# A nanobody against a Saccharopolyspora subtilisin inhibitor domain

The target was a subtilisin inhibitor domain-containing protein from Saccharopolyspora.

Target sequence: MAALLLTPAMANATATTSHLTLTIASKNRAEEPRTVQLRCEPTGGTHPKAAEACKTLLAAGGNFDQIGQSQTGAQCTMVLRPVIASAHGTWQGKPVHFDKEFGNSCQATSNLGTVFDF

Starting nanobody, numbered sequentially along the chain: QVQLVESGGRLVQTGGSLRLSCAASGDISGIIQMGWFRQAPGKEREFVAAILLFTDYPYYADSVAGRFTISRDNAKNTVALQMNSLKPEDTAIYYCAALTPDSQSRGERYWGQGTQVTVSS

Structure prediction before any mutation:
Amino acid sequence: MAALLLTPAMANATATTSHLTLTIASKNRAEEPRTVQLRCEPTGGTHPKAAEACKTLLAAGGNFDQIGQSQTGAQCTMVLRPVIASAHGTWQGKPVHFDKEFGNSCQATSNLGTVFDF
Amino acid sequence: QVQLVESGGRLVQTGGSLRLSCAASGDISGIIQMGWFRQAPGKEREFVAAILLFTDYPYYADSVAGRFTISRDNAKNTVALQMNSLKPEDTAIYYCAALTPDSQSRGERYWGQGTQVTVSS
Repeated sequence: MAALLLTPAMANATATTSHLTLTIASKNRAEEPRTVQLRCEPTGGTHPKAAEACKTLLAAGGNFDQIGQSQTGAQCTMVLRPVIASAHGTWQGKPVHFDKEFGNSCQATSNLGTVFDF
Repeated sequence: QVQLVESGGRLVQTGGSLRLSCAASGDISGIIQMGWFRQAPGKEREFVAAILLFTDYPYYADSVAGRFTISRDNAKNTVALQMNSLKPEDTAIYYCAALTPDSQSRGERYWGQGTQVTVSS
């Protein structure tokens, strides 16, 4: 029993940071995907706007569908060039699998904010 | 700076197989994605395959899906492209690419010098 209560929880607590791979890819897959890595708490990764993206995700509790409730696509054209915005990884130790189609990349950014502004 | 060295391009018969390799060196800690592009004479460079370095998730152009496999060796920062069931349409110069993010743009892409693949009938 003592070995079961050993410091695995303490080591795992420092290992339960949020680490996401974020991708915007064309629906027809004929082009290279755009991809960044985002870490939060502490902020890091290769996302060009990591701090702002982390703030957005923290405010939404890691729920990507909740981000869109506070964003608008006011400046996007209606050009149809569909993209899929994806997030895979962990958020505060829990798995994340998010995929959503948008009519173009501007709409993905307008609905998901700086999290997908890369 | 990132340096990419490709190898493995050669002449093969239709239906044959070939393995390309690309080794990355230099300031490689920021690379988030590696992949392959190709350019046939008189055509624009086109996407072939990419692999996401943190998840190992692969992407393939429709024209090569099911025939080509991209893989990497995490310890060596090397990506490979296994090319099976080759067709004359696959004839091209194949370029390795590495993507690093840049806060002022959508990323900086580094290129190798290319390796020629020729598929004969």

All structures and binding effects described here were predicted by computation, not measured.

## CDR1 and the target strand around Thr35

The first design changed the nanobody's glycine 30 to threonine and isoleucine 32 to tyrosine in CDR1, and phenylalanine 54 to leucine in CDR2. Their earlier contacts were unknown, since the starting nanobody could not be placed reliably. The result was a probable improvement, and became the running best.

Tyr32 lay against the target's Thr35, Val36, Gln37 and Thr46, hydrogen-bonding to Thr46 and the backbone of Thr35. Leu54 met the target's His88, while Thr30 found no stable partner. Tyrosine adds a broad ring and a hydroxyl that isoleucine lacks, which may have helped, although no change was tested alone.

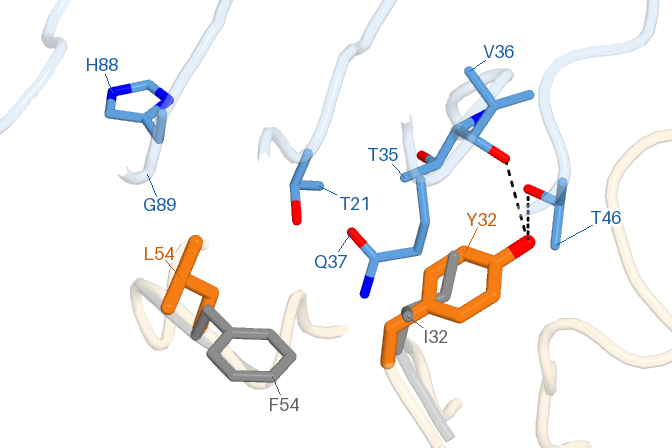
Isoleucine 32 to tyrosine and phenylalanine 54 to leucine near target Thr35, Thr46 and His88, with the old binder overlaid on the new pose (old side chains gray, new orange, target residues blue). Each close-up shows one of several predicted models, with close polar atoms joined by dashes; a bond that most other predictions lack is treated as absent in the text.

The next design changed glycine 107 to lysine in CDR3, where the glycine grazed the target's Thr46. Grafting this onto the running best greatly loosened its predicted grip. No dependable pose emerged, so contacts could not explain the loss.

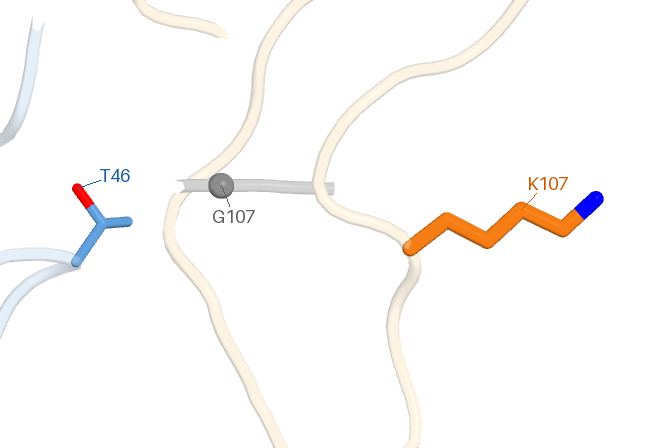
Glycine 107 to lysine beside target Thr46, overlaid on the earlier pose.

Tyrosine 32 to glutamate came with threonine 55 to glycine and glycine 107 to alanine. The old residues touched the target's Thr35 strand, His88 and, faintly, Thr46, respectively. In predicted binding, the running best held a large advantage. The variant had no settled placement, perhaps because packing surface was stripped from both CDR1 and CDR2.

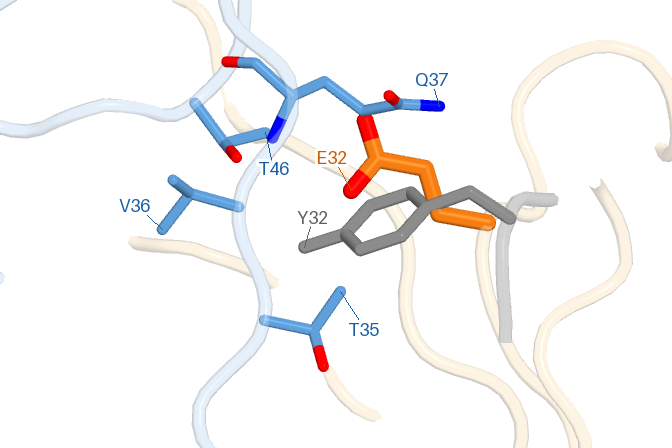
Tyrosine 32 to glutamate near target Thr35, Gln37 and Thr46, in the earlier pose.

Another design changed tyrosine 32 to phenylalanine, tyrosine 59 to aspartate and glycine 107 to valine. Tyr32 and Gly107 bordered the target's Thr46, while Tyr59 in CDR2 covered its Ala25, Arg29 and Pro33. A severe impairment was probable, and the pose became uncertain. Phenylalanine lacks the hydrogen-bonding hydroxyl, and aspartate cannot replace a ring's packing, so either could have contributed.

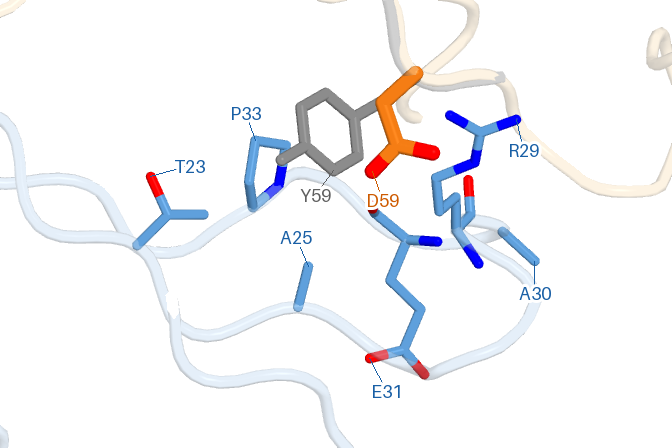
Tyrosine 59 to aspartate near target Ala25, Arg29 and Pro33, in the earlier pose.

Tyrosine 32 to tryptophan was combined with leucine 54 to asparagine and arginine 106 to glutamate. Besides the tyrosine's strand contacts, this involved leucine's packing against the target's His88 and arginine's light touch on its Thr46 and Pro48. The modelled grip weakened sharply, leaving no reliable pose. A bulkier ring, a more polar CDR2 or the reversed charge might have been responsible.

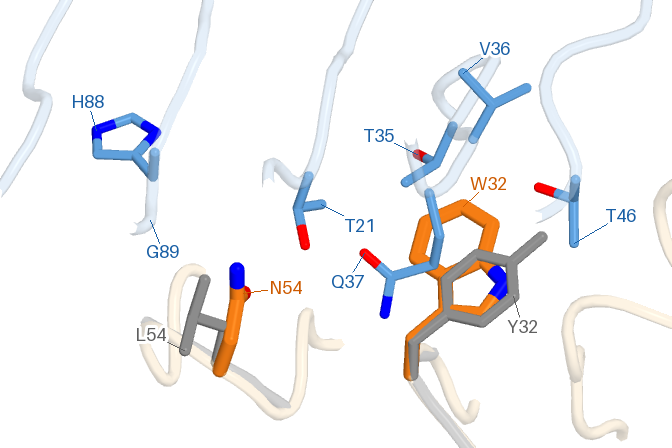
Tyrosine 32 to tryptophan and leucine 54 to asparagine near target Thr35 and His88, in the earlier pose.

Tyrosine 32 to histidine altered only the residue bonded to the target's Thr35 and Thr46. The computed advantage went heavily to the running best, and the variant could not be placed with confidence. Histidine is aromatic and polar but shorter, suggesting that tyrosine's reach mattered.

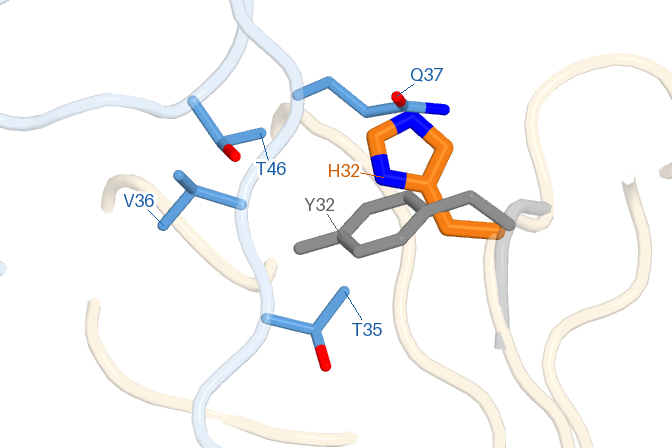
Tyrosine 32 to histidine near target Thr35 and Thr46, in the earlier pose.

## CDR2 and CDR3, from target His88 to Thr46

Leucine 54 to phenylalanine restored the original residue opposite the target's His88. It came with tyrosine 59 to phenylalanine, over the target's Ala25, Arg29 and Pro33, and proline 101 to threonine, where proline skimmed its Gly45 and Thr46. This was a probable improvement, and all three changes were carried forward.

Phe54 reached the target's Gly89 as well as His88, and Thr101 settled against the target's Gln37. Phe59 kept tyrosine's partners, suggesting that its hydroxyl was dispensable. Broader packing plausibly explained the gain, but the credit could not be divided.

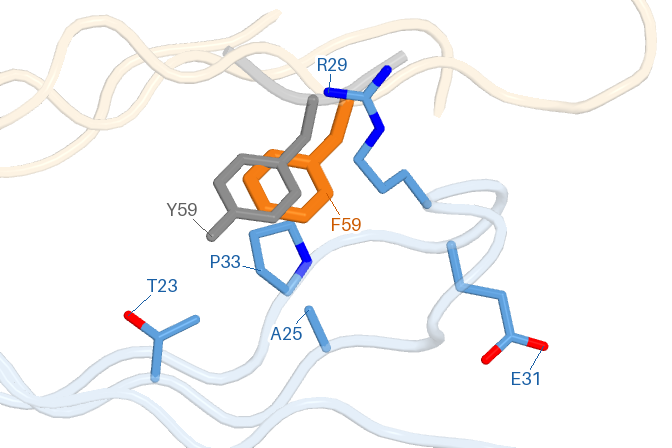
Tyrosine 59 to phenylalanine beside target Ala25, Arg29 and Pro33.

Tyrosine 32 to glutamine, leucine 52 to tyrosine and threonine 55 to glutamine followed. Tyr32 and Leu52 both rested on the target's Thr35, and Thr55 on its His88. Adding these changes to the running best greatly loosened its expected grip. No trustworthy pose remained; losing the ring at 32 or crowding at 52 were possible causes.

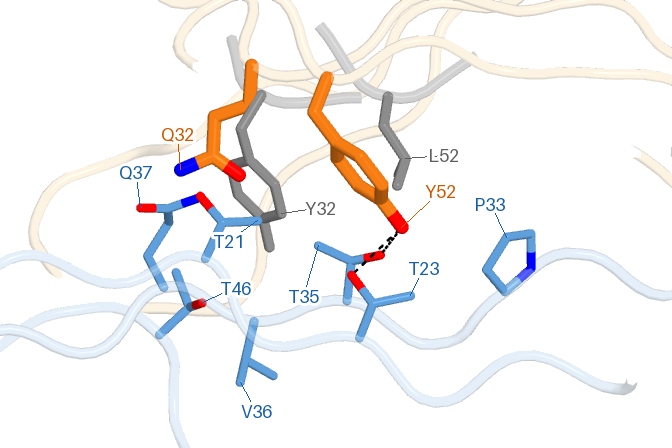
Tyrosine 32 to glutamine and leucine 52 to tyrosine around target Pro33, Thr35 and Gln37.

Glycine 107 to lysine was then tried on the updated running best, where the glycine had no lasting contact. Predicted binding favored the running best. Lys107 packed against the target's Thr46, but Tyr32 lost its hydrogen bond to the target's Thr35 backbone, and Thr101 left the target's Gln37. The long side chain apparently gained its contact at the expense of more useful ones.

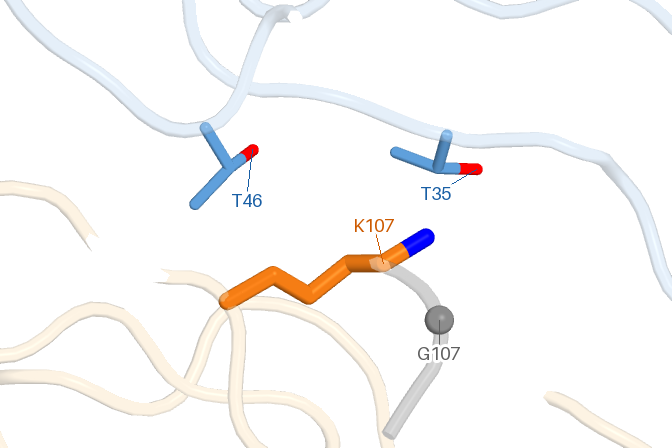
Glycine 107 to lysine near target Thr35 and Thr46, with the old binder overlaid on the new pose.

Serine 105 to glycine changed another CDR3 residue without a stable partner. The probable effect was a large impairment, with no clear pose. Contacts did not explain it.

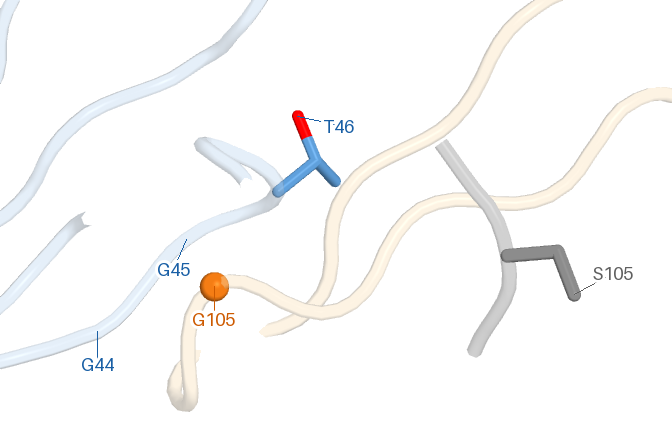
Serine 105 to glycine near target Gly44, Gly45 and Thr46, in the earlier pose.

## The target's Arg29 loop and neighboring surface

Tyrosine 32 to arginine, at the target's Thr35 strand, accompanied tyrosine 57 to tryptophan and arginine 109 to tyrosine. Tyr57 had packed against and hydrogen-bonded to the target's Arg29, and Arg109 had formed a salt bridge with its Glu32. The predicted grip became far looser, and the placement unreliable. Giving up both the salt bridge and Tyr32 was a plausible cause.

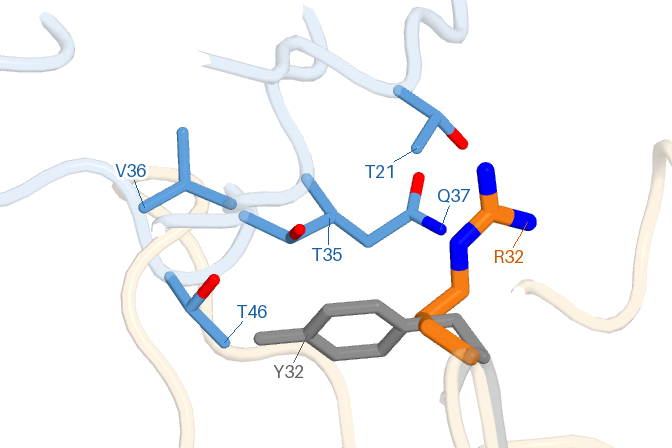
Tyrosine 32 to arginine near target Thr35, Gln37 and Thr46, in the earlier pose.

Leucine 52 to proline, threonine 101 to valine and arginine 106 to alanine replaced residues lying against the target's Thr35, Gln37 and Pro48, respectively. The modelled advantage stayed with the running best. Val101 touched the target's Gln37 and Thr46, but Pro52 and Ala106 made no persistent contact, and those losses may have outweighed the gain.

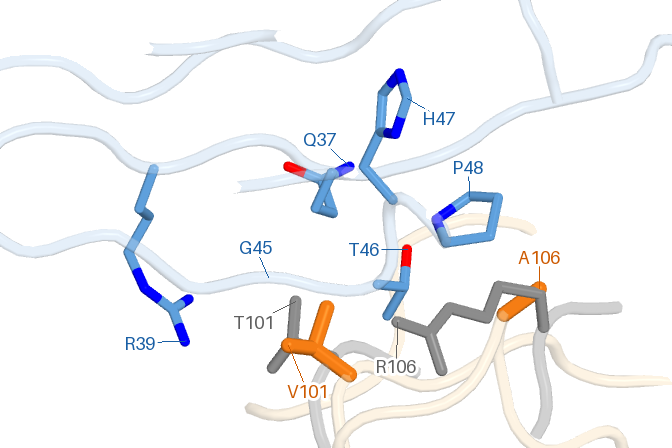
Threonine 101 to valine and arginine 106 to alanine near target Gln37, Thr46 and Pro48.

Tyrosine 57 to threonine shortened the CDR2 side chain that hydrogen-bonded to the target's Arg29. A large improvement was probable, and this design became the running best. Thr57 still packed against that arginine, without the hydrogen bond. The contacts alone did not explain the gain. An exposed hydrogen bond competes with water and can be worth little, and a compact residue may have fitted this loop more easily.

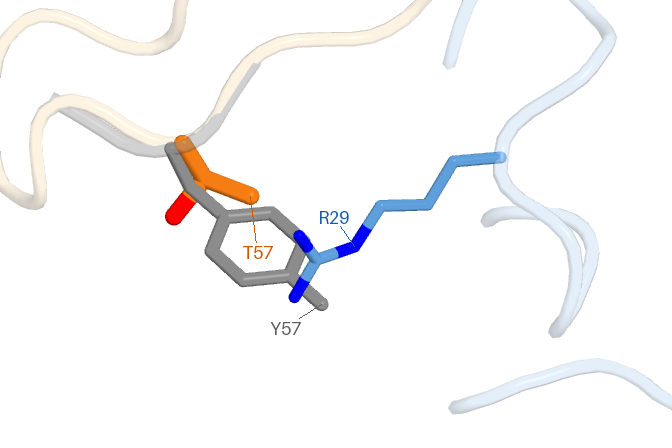
Tyrosine 57 to threonine beside target Arg29.

## CDR3 beside the target's Thr46 loop

Leucine 52 to isoleucine came with serine 105 to glycine and arginine 106 to glycine. Leu52 had rested on the target's Thr35, Arg106 had brushed its Thr46, and Ser105 had no regular partner. The expected grip was essentially unchanged, and the changes were not kept. Ile52 shifted to the target's Thr23 and Pro33, while both glycines grazed its Gly45 and Thr46. The earlier cost of glycine at 105 therefore seemed to depend on the surrounding sequence.

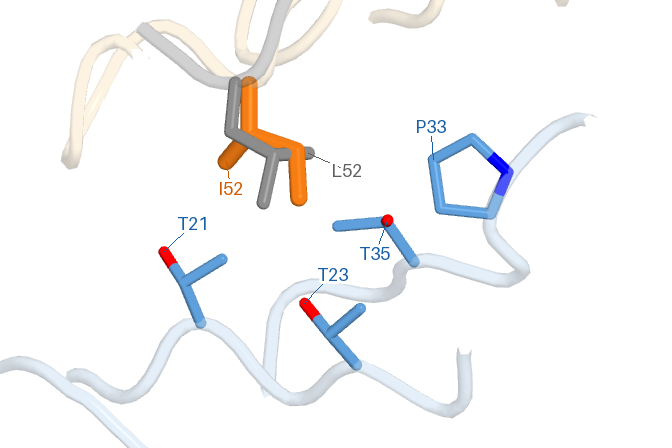
Leucine 52 to isoleucine near target Thr23, Pro33 and Thr35.

Glutamine 104 to tyrosine, arginine 106 to glycine and glycine 107 to lysine altered positions of which only 106 touched the target, lightly, at Thr46. The running best had the predicted advantage. None of the new residues held a contact. Elsewhere, Gln33 gained a hydrogen bond to the target's Glu32 and Leu52 reached its Pro33, but Tyr32 lost packing on the target's Val36 and the bond to its Thr46. Once again, a CDR3 change appeared to disturb CDR1.

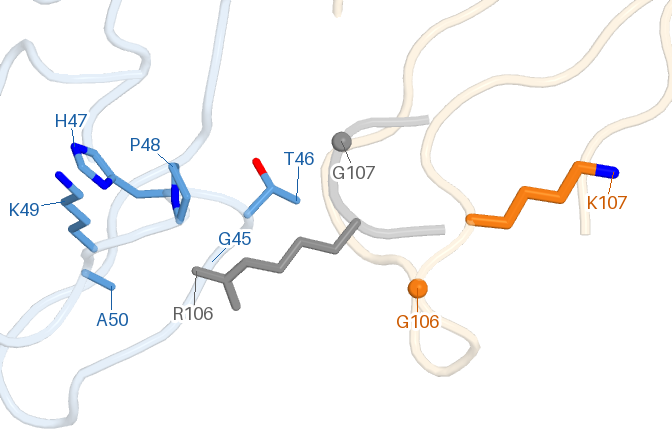
Arginine 106 to glycine and glycine 107 to lysine near target Thr46, His47 and Pro48.

## Around the target's Pro33, Thr35 and His88

Leucine 52 to alanine, phenylalanine 54 to arginine and leucine 99 to isoleucine were tried together. Both leucines touched the target's Thr35, Leu99 only faintly, and Phe54 covered its His88 and Gly89. The result was a probable severe impairment, without a credible pose. Reduced nonpolar packing in CDR2 was a possible reason.

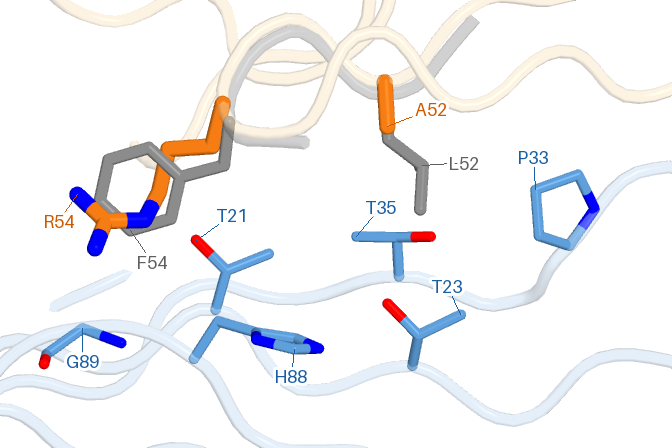
Phenylalanine 54 to arginine and leucine 52 to alanine near target His88 and Thr35, in the earlier pose.

Glutamine 33 to asparagine shortened a CDR1 residue that hydrogen-bonded to the target's Thr35. Grafting it onto the running best greatly loosened the computed grip. Asn33 merely brushed the target's Pro33 and Thr35. With one methylene fewer, the amide presumably fell short of its partner.

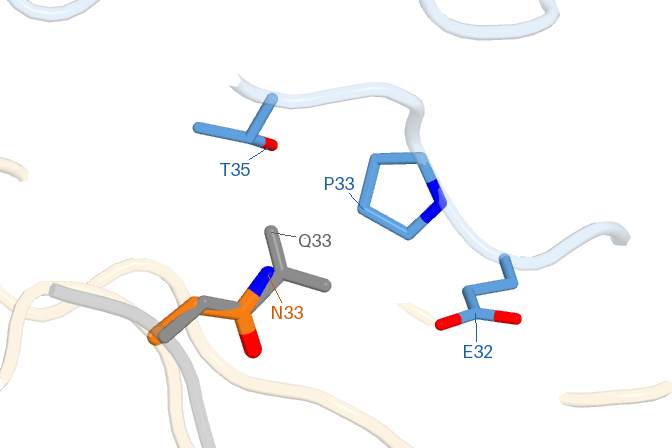
Glutamine 33 to asparagine near target Glu32, Pro33 and Thr35.

Phenylalanine 54 to tyrosine, at the target's His88 and Gly89, joined phenylalanine 59 to leucine, at its Ala25, Arg29 and Pro33, and arginine 106 to glutamine, at the edge of its Thr46. Predicted binding strongly favored the running best. The variant found no convincing pose, perhaps because leucine lacked the flat face of Phe59, though that change was not isolated.

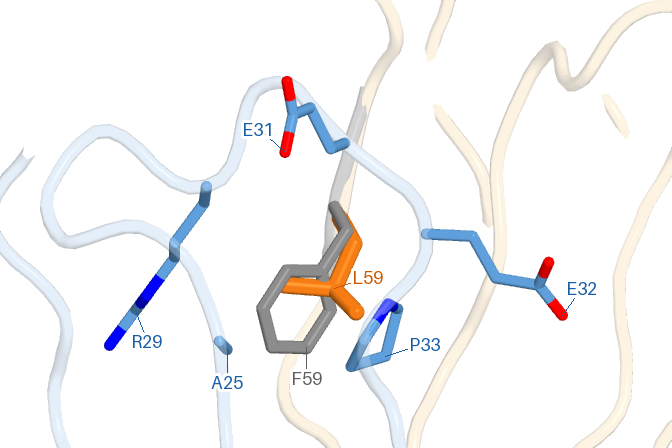
Phenylalanine 59 to leucine near target Ala25, Arg29 and Pro33, in the earlier pose.

## The whole interface

The best design overall was the one that introduced Thr57, and it also differed from the start by Thr30, Tyr32, Phe59 and Thr101. It was predicted to bind far better than the starting nanobody, with moderate confidence in its interface.

Final sequence: QVQLVESGGRLVQTGGSLRLSCAASGDISTIYQMGWFRQAPGKEREFVAAILLFTDTPFYADSVAGRFTISRDNAKNTVALQMNSLKPEDTAIYYCAALTTDSQSRGERYWGQGTQVTVSS

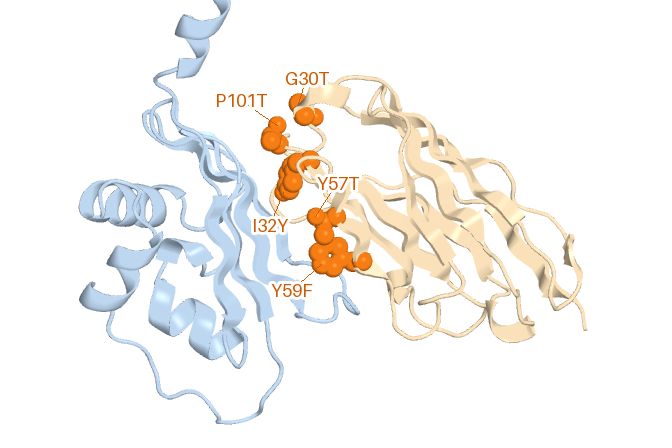
The final complex, with the target pale blue, the binder pale orange and side chains differing from the start as orange spheres.

The predictions favored precise hydrogen bonding around the target's Thr35, supplied by the nanobody's Tyr32 and Gln33; shortening either alone was very costly. In CDR2 they favored an aliphatic residue at 52, phenylalanine at 54 and threonine at 55 against the target's His88, compact threonine at 57 beside its Arg29, and a ring at 59 over its Ala25, Arg29 and Pro33.

In CDR3, Thr101 packed against the target's Gln37, and positively charged Arg109 paired with its Glu32. The framework added contacts that were never varied: Phe37 and Phe47 against the target's Glu32, and a backbone hydrogen bond from Tyr60 to its Arg29.

The predictions disfavored every replacement of Tyr32, lysine at 107, and combinations that removed the ring at 59 or the salt bridge at 109. New contacts did not make up for disturbing Tyr32.